Engineer: The target is a DUF4198 domain-containing protein from Rhodobacterales: MRALAPLTLVLSLTSQAQAHEFWISPQTYQVAPGGEIIAELRVGEKLKGAGFPYIPTRTARFEILQGDTRLDPQARIGDRPALQRVVETPGLAIVVHETADTFLKYPSWEKFEAFTSQKDFAWAQDMHRDRGLPEHGFSEVYRRYGKALVAVGDGAGADRPIGLDTEIVALANPYTDDLSGGLPVRVLHFGAPRSDVQVTLFARGADGTVSTSLHRTDGAGVAVLPMMAGTEYLVDSVILEPLEPAAEGDPVWYTLWASLTFRTPNE

The starting nanobody, numbered sequentially, is: DVQLQESGGGLVQAGGSLRLSCAASGSISDFRSVGWWRQAPGKEREFVARILSTGSTVLADSVKGRFTISIDSAENTLALQMNRLKPEDTAVYYCFARDGRSYWGQGTQVTVSS

The two are predicted to dock like this:
């Protein structure tokens, strides 16, 4: 009787039709050299979500980057938090997690309509009908690309493109640079900038209150995000691509989800 | 490292056709996706098409209906059939492959004269 409840909770998160934000959630964003980077992998909405264990078969890439150095997370199947790794070298650490493809089936048009409206893909609703596709029971495949910036010691260094299919690149260091003009970020698709696309900024202040704001990239793929001190941020950007299926029943949409997390220092 | 080599570029009249090929040093079927990007002078690299390991394809809106992407597993090659070419298709075309890292070819020039 007792043993079934926890397993049911974990399985229900993996079966949700709506795509939710995915992010790397460090316990602290500034650590001393020789300290640990400790982070959960979270799925949820507005910076609130369940932590997932490390599952190798659902993980395509998992690493810590500092400059040209790669550190292996040394995660074991079922680890929760998924990342707990001693980092000796000071500087800006980029925590990277790319999921495997995940498949989902839309039970209704209303679910697809809600998702596409929320993520600035209303055009997909007309395209779906123009493609002659059914309005329910069709499939999507999605993939998630998380990055988190963690300052080790002085936190010196820079974010950079790291070869993810989609990613958000901070164009200034949130730990060391002047953010009074905002934080510029670039959104990439296979290394190319994405112009005129929605970027969602979630901010959690010291009181735990989460706010949401919408931004758009310019012609160079850049959005300048407003920043406050002592605030945890999740930057989110989604790509929706029509798939031409190889066989009946194959997914007809592909979504790529980029996230970037960091926390600005206190004043 | 995986090596990718494009071939089949050249000069063609508007409305004409070209077929690009990409040979890989590793098995193409082992990649999660393989595809084509292009770069015109003074412009950013632009997505053209890719094919997933499932056989499903993604094409850019600008080439939909004119370009076809395919894999020949027996020859271990990726192909891009380009029909009804326009001057705006003029670019260096790059083969790419992805299996956790991205690999890029050296590029082949396609020039479409009006």

All structures and binding outcomes here come from modeled complexes, not measurements.

Is the predicted effect of Thr57 to Lys, in the binder's CDR2, positive, negative, or null?

Analyst: Positive, making this mutant the running best. Either residue forms a backbone-to-backbone hydrogen bond with target Glu244, which binder Leu59 now also touches. Lysine makes no salt bridge, so its own contacts don't explain the gain.

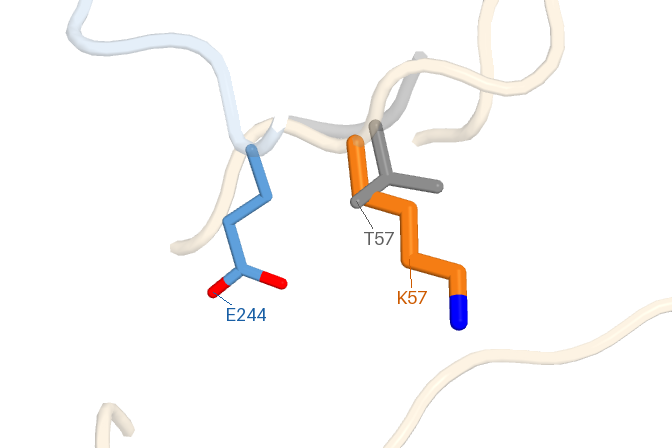
Thr57 to Lys near target Glu244, with the old side chain gray, the new orange and target residues blue. In every panel, a dashed line is a polar contact in that particular model; a bond that most other predictions lack is treated as absent in the text.

Engineer: Predict the consequence of Arg32 to Gln, Thr54 to Asn and Arg98 to Lys for target engagement.

Analyst: Probably little change, so none is kept. In CDR1, Gln32 gives up a salt bridge with target Asp165 but hydrogen-bonds to target Arg143, replacing a like-charge pairing. In CDR3, Lys98 bridges target Glu98 and Asp165 but loses arginine's contacts with Gly163 and Phe190. Position 54 stays peripheral.

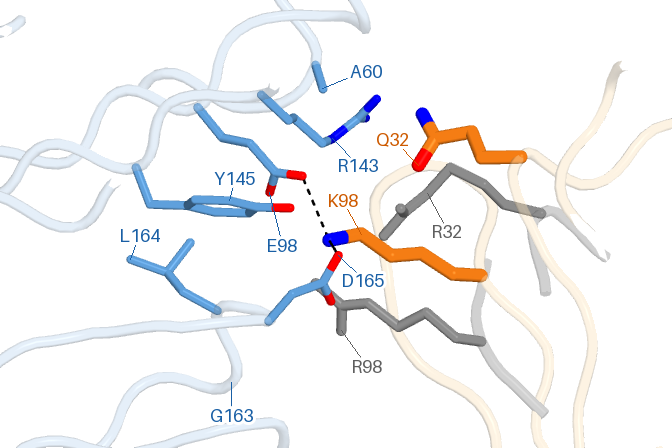
Arg98 to Lys and Arg32 to Gln, with target Glu98, Arg143 and Asp165.

Engineer: Assume Arg98 to His and Gly100 to Lys are introduced. Is binding predicted to drop?

Analyst: No, it's predicted to rise, and both join the running best. His98 trades a salt bridge with target Asp165 for a hydrogen bond and still lies against Phe190. Lys100 grazes target Ala60, Arg61 and Gly163, while binder Arg32 gains a salt bridge with target Glu98. Neither change can be credited alone.

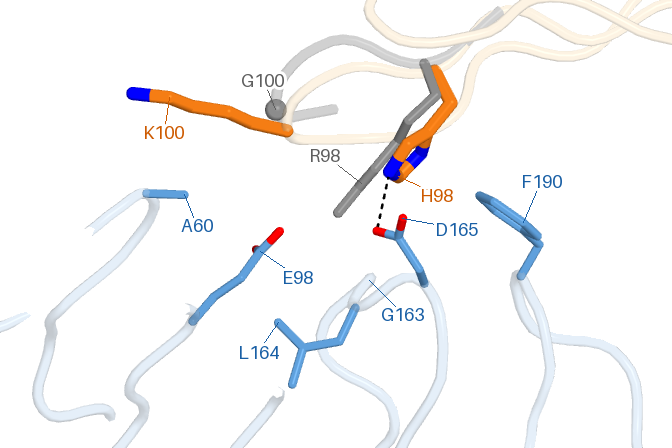
Arg98 to His and Gly100 to Lys, with target Ala60, Asp165 and Phe190.

Engineer: Are Leu52 to Ile, Arg101 to Tyr and Ser102 to Ile together positive, negative, or null for predicted affinity?

Analyst: Strongly negative, so they're dropped. Leu52 rests on target Tyr254, whereas Ile52, branching closer to its backbone, meets Leu243 instead. Position 101 has no lasting contact either way, and Ile102 settles against target Phe190. Losing the tyrosine contact may be the cost.

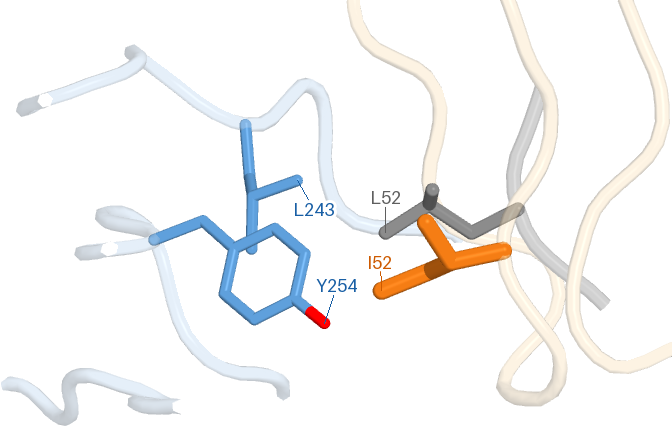
Leu52 to Ile, with target Leu243 and Tyr254.

Engineer: What would Arg50 to Phe with Lys100 to Arg do to engagement?

Analyst: Probably weaken it greatly. The binder adopts a different pose, and CDR2's salt bridge from Arg50 to target Glu241 disappears. The uncharged Phe50 lies against target Gly191 and Ala192, while Arg100 sits near the like charge of target Arg143. Neither stays.

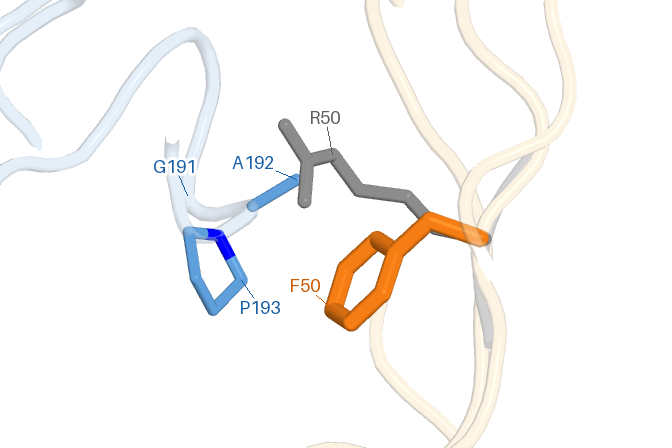
Arg50 to Phe, with target Gly191, Ala192 and Pro193, and the old binder overlaid on the new pose.

Engineer: Suppose Arg32 to His, His98 to Lys and Ser102 to Ile. Does predicted binding fall?

Analyst: No, it rises, giving a new running best. His32 gives up arginine's salt bridges but hydrogen-bonds to target Asp101, Arg143 and Tyr254. Lys98 takes over the bridges to target Glu98 and Asp165, though it is near Arg143. Ile102 packs against target Asp165 and Phe190, where serine only brushed the ring. Binder Ser56 also gains a hydrogen bond to target Ala246's backbone. The credit belongs to the combination.

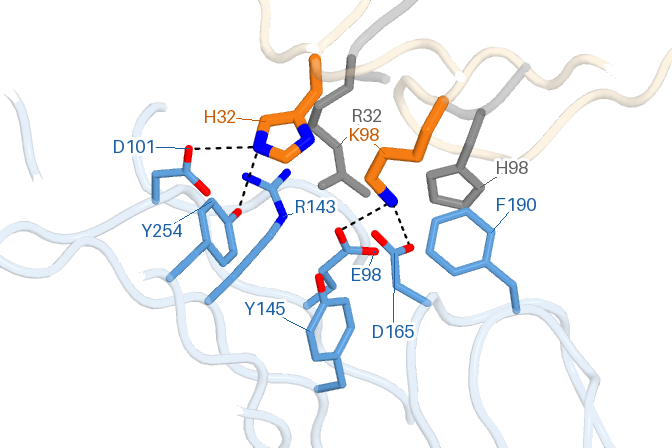
Arg32 to His and His98 to Lys, with target Glu98, Asp101, Arg143, Asp165 and Tyr254.

Engineer: Is the predicted effect of Arg50 to Leu with Lys98 to Arg positive, negative, or null?

Analyst: Sharply negative, with no reliable pose, so both are discarded. Leucine cannot form the salt bridge with target Glu241. Arg98 keeps its charge and reached target Asp165 in earlier designs, so position 50 is the likelier cause.

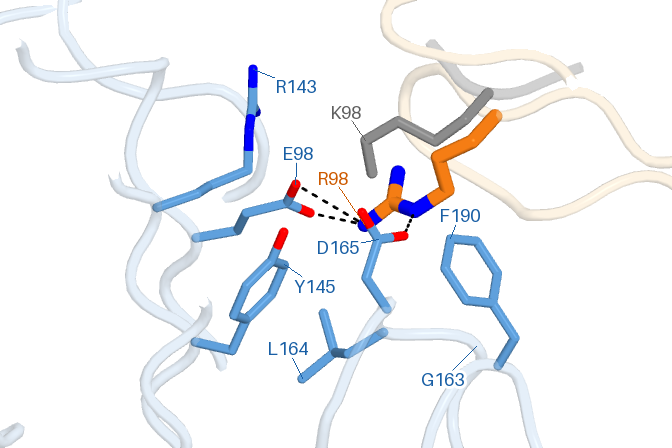
Lys98 to Arg, with target Glu98, Arg143 and Asp165.

Engineer: Predict how Arg50 to Pro alone affects engagement.

Analyst: Probably far weaker engagement, with no dependable placement, so arginine stays. Proline removes the charge facing target Glu241 and may also distort the binder's strand.

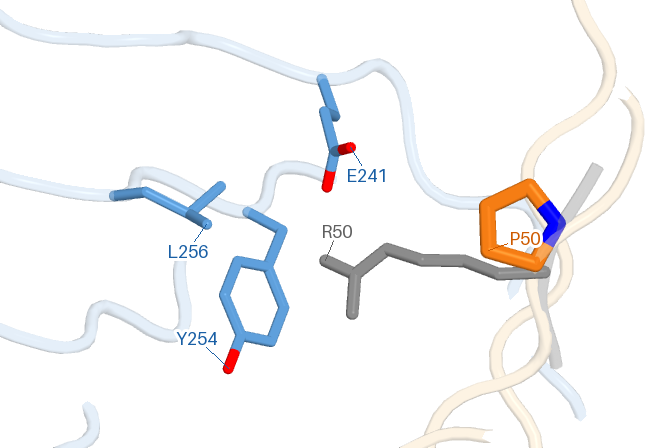
Arg50 to Pro overlaid on the earlier pose, with target Glu241, Tyr254 and Leu256.

Engineer: With Leu52 to Asn and Val58 to Tyr, is binding predicted to drop?

Analyst: Yes, steeply, and the pose becomes uncertain, so neither is kept. Leu52 covers target Leu243 and Tyr254, a nonpolar surface that asparagine presumably suits poorly. Tyrosine could also crowd the spot where Val58 meets target Glu241.

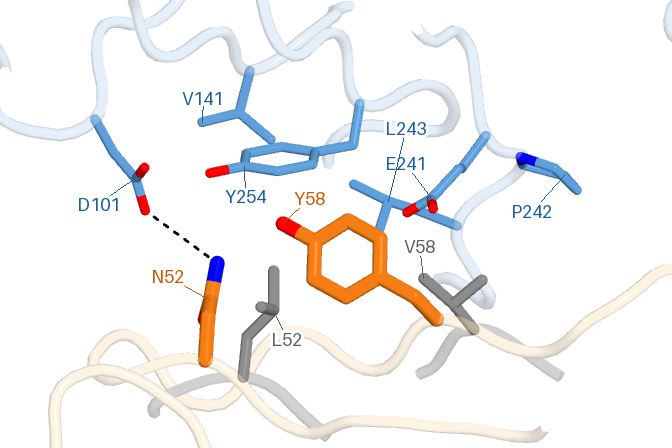
Val58 to Tyr and Leu52 to Asn, with target Glu241, Leu243 and Tyr254.

Engineer: Take Lys57 to Arg, Phe96 to Leu and Ile102 to Thr. Positive, negative, or null?

Analyst: Strongly negative in the prediction, so the running best stands. Arg57 adds a salt bridge with target Glu244, and Leu96 still meets target Phe190. But Thr102 only skims that ring, and binder Trp104 loses it. Thinner hydrophobic cover there may outweigh the new bridge.

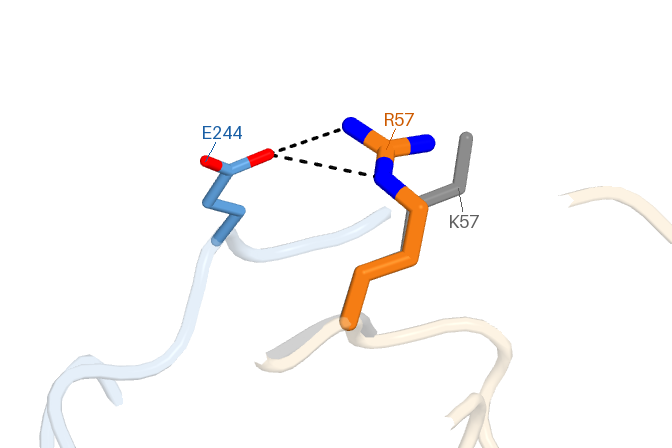
Lys57 to Arg, with target Glu244.

Engineer: What follows for engagement from His32 to Gln?

Analyst: Probably no real change, and histidine stays. Glutamine still packs against target Arg143 and hydrogen-bonds to Tyr254. The lost hydrogen bonds to target Asp101 and Arg143 therefore look dispensable.

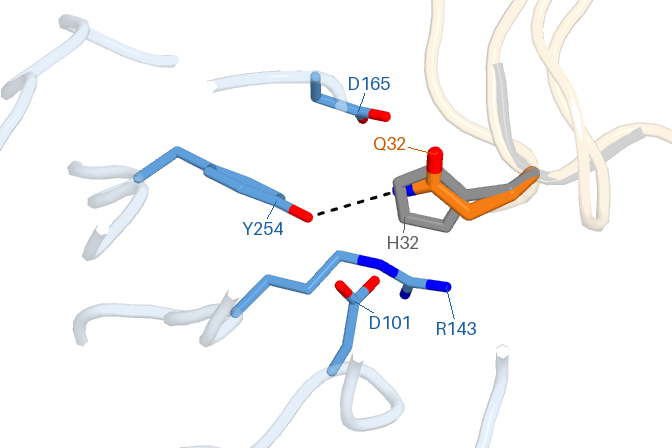
His32 to Gln, with target Asp101, Arg143 and Tyr254.

Engineer: Assume Lys57 to Thr, restoring the original. Is binding predicted to drop?

Analyst: No, it's predicted to stay about level, and lysine is retained. The backbone hydrogen bond with target Glu244 survives, so lysine's earlier advantage seems to depend on the surrounding design.

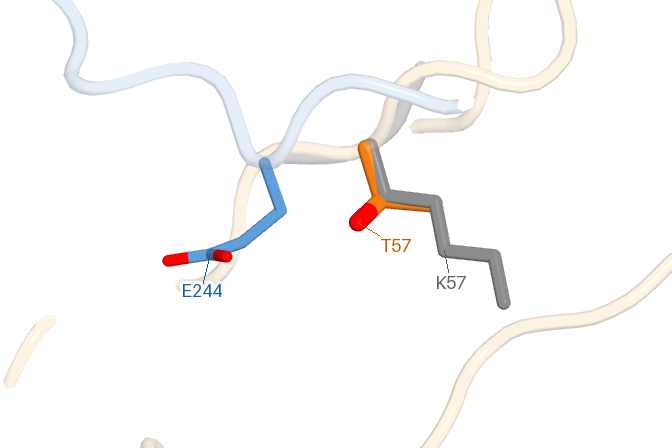
Lys57 to Thr, with target Glu244.

Engineer: Is Arg50 to Glu with Gly55 to Phe positive, negative, or null for predicted affinity?

Analyst: Heavily negative, so both go. The pose shifts, and Glu50, plausibly repelled by target Glu241, pairs with target Arg143 close to the like-charged Asp165. Binder His32 loses its hydrogen bonds to target Asp101 and Arg143. Glycine grazed target Ala246, but Phe55 finds no stable partner.

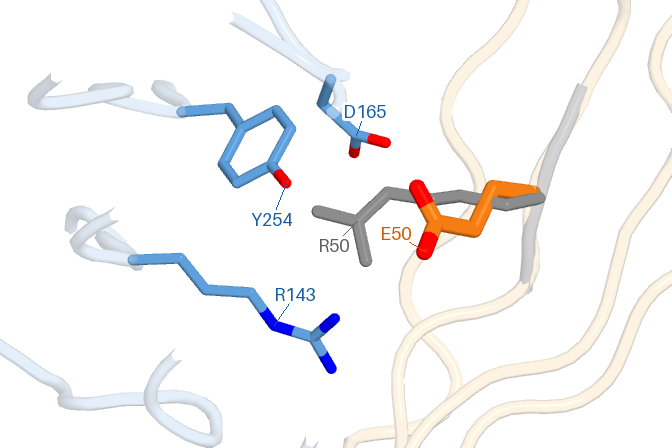
Arg50 to Glu, with target Arg143, Asp165 and Tyr254, and the old binder overlaid on the new pose.

Engineer: Predict engagement after Val58 to Trp and Ile102 to Val.

Analyst: Probably much weaker, so neither carries forward. Trp58 still touches target Glu241, but binder Ser56 loses its hydrogen bond to target Ala246, perhaps because of the added bulk. The shorter Val102 keeps target Phe190 but no longer reaches Asp165.

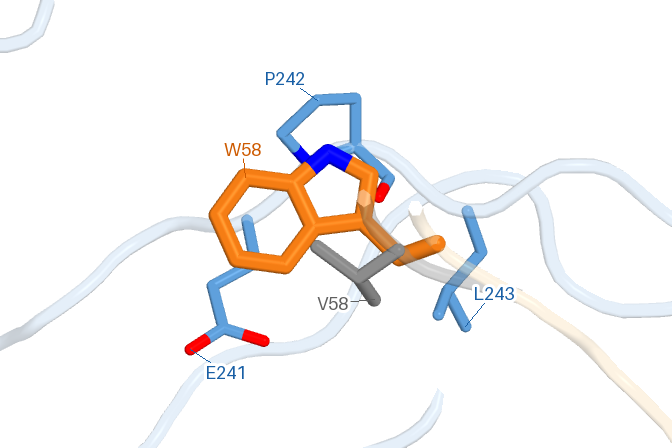
Val58 to Trp, with target Glu241, Pro242 and Leu243.

Engineer: Suppose Leu52 to Gln and Ile102 to Phe. Does predicted binding drop?

Analyst: Yes, severely, with no trustworthy pose, so both are dropped. Glutamine puts a polar group where leucine meets target Leu243 and Tyr254. Phenylalanine may be too large for isoleucine's place against target Asp165 and Phe190.

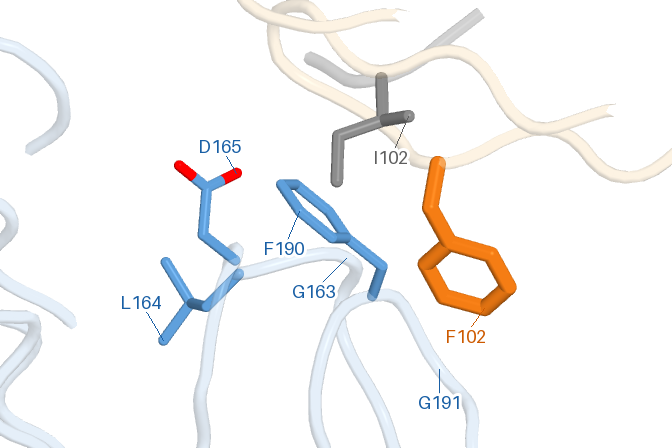
Ile102 to Phe, with target Asp165 and Phe190.

Engineer: Which design is best overall?

Analyst: The one carrying His32, Lys57, Lys98, Lys100 and Ile102. It has a confidently modeled interface and is predicted to bind far better than the start: DVQLQESGGGLVQAGGSLRLSCAASGSISDFHSVGWWRQAPGKEREFVARILSTGSKVLADSVKGRFTISIDSAENTLALQMNRLKPEDTAVYYCFAKDKRIYWGQGTQVTVSS

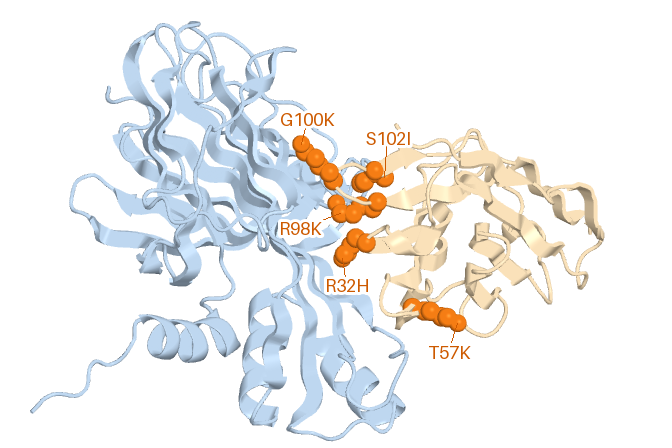
The final complex, target pale blue and binder pale orange, with side chains that differ from the start as orange spheres.

Engineer: What does this target want from a binder?

Analyst: The predictions favor positive charge facing its acidic residues: binder Arg50 at target Glu241, and Lys98 at target Glu98 and Asp165. They favor hydrophobic cover on target Phe190, from binder Trp37, Phe96, Ile102 and Trp104, and on target Leu243 and Tyr254, from Leu52. Binder position 32 suits histidine or glutamine beside target Arg143, while position 57 holds Glu244 through its backbone and accepts lysine or threonine.

They disfavor replacing Arg50, since every mutant that does so fares far worse. They also argue against polar or beta-branched residues at 52, large aromatics at 58, and moving away from isoleucine at 102, though those changes appear only in combinations, so their individual costs remain uncertain.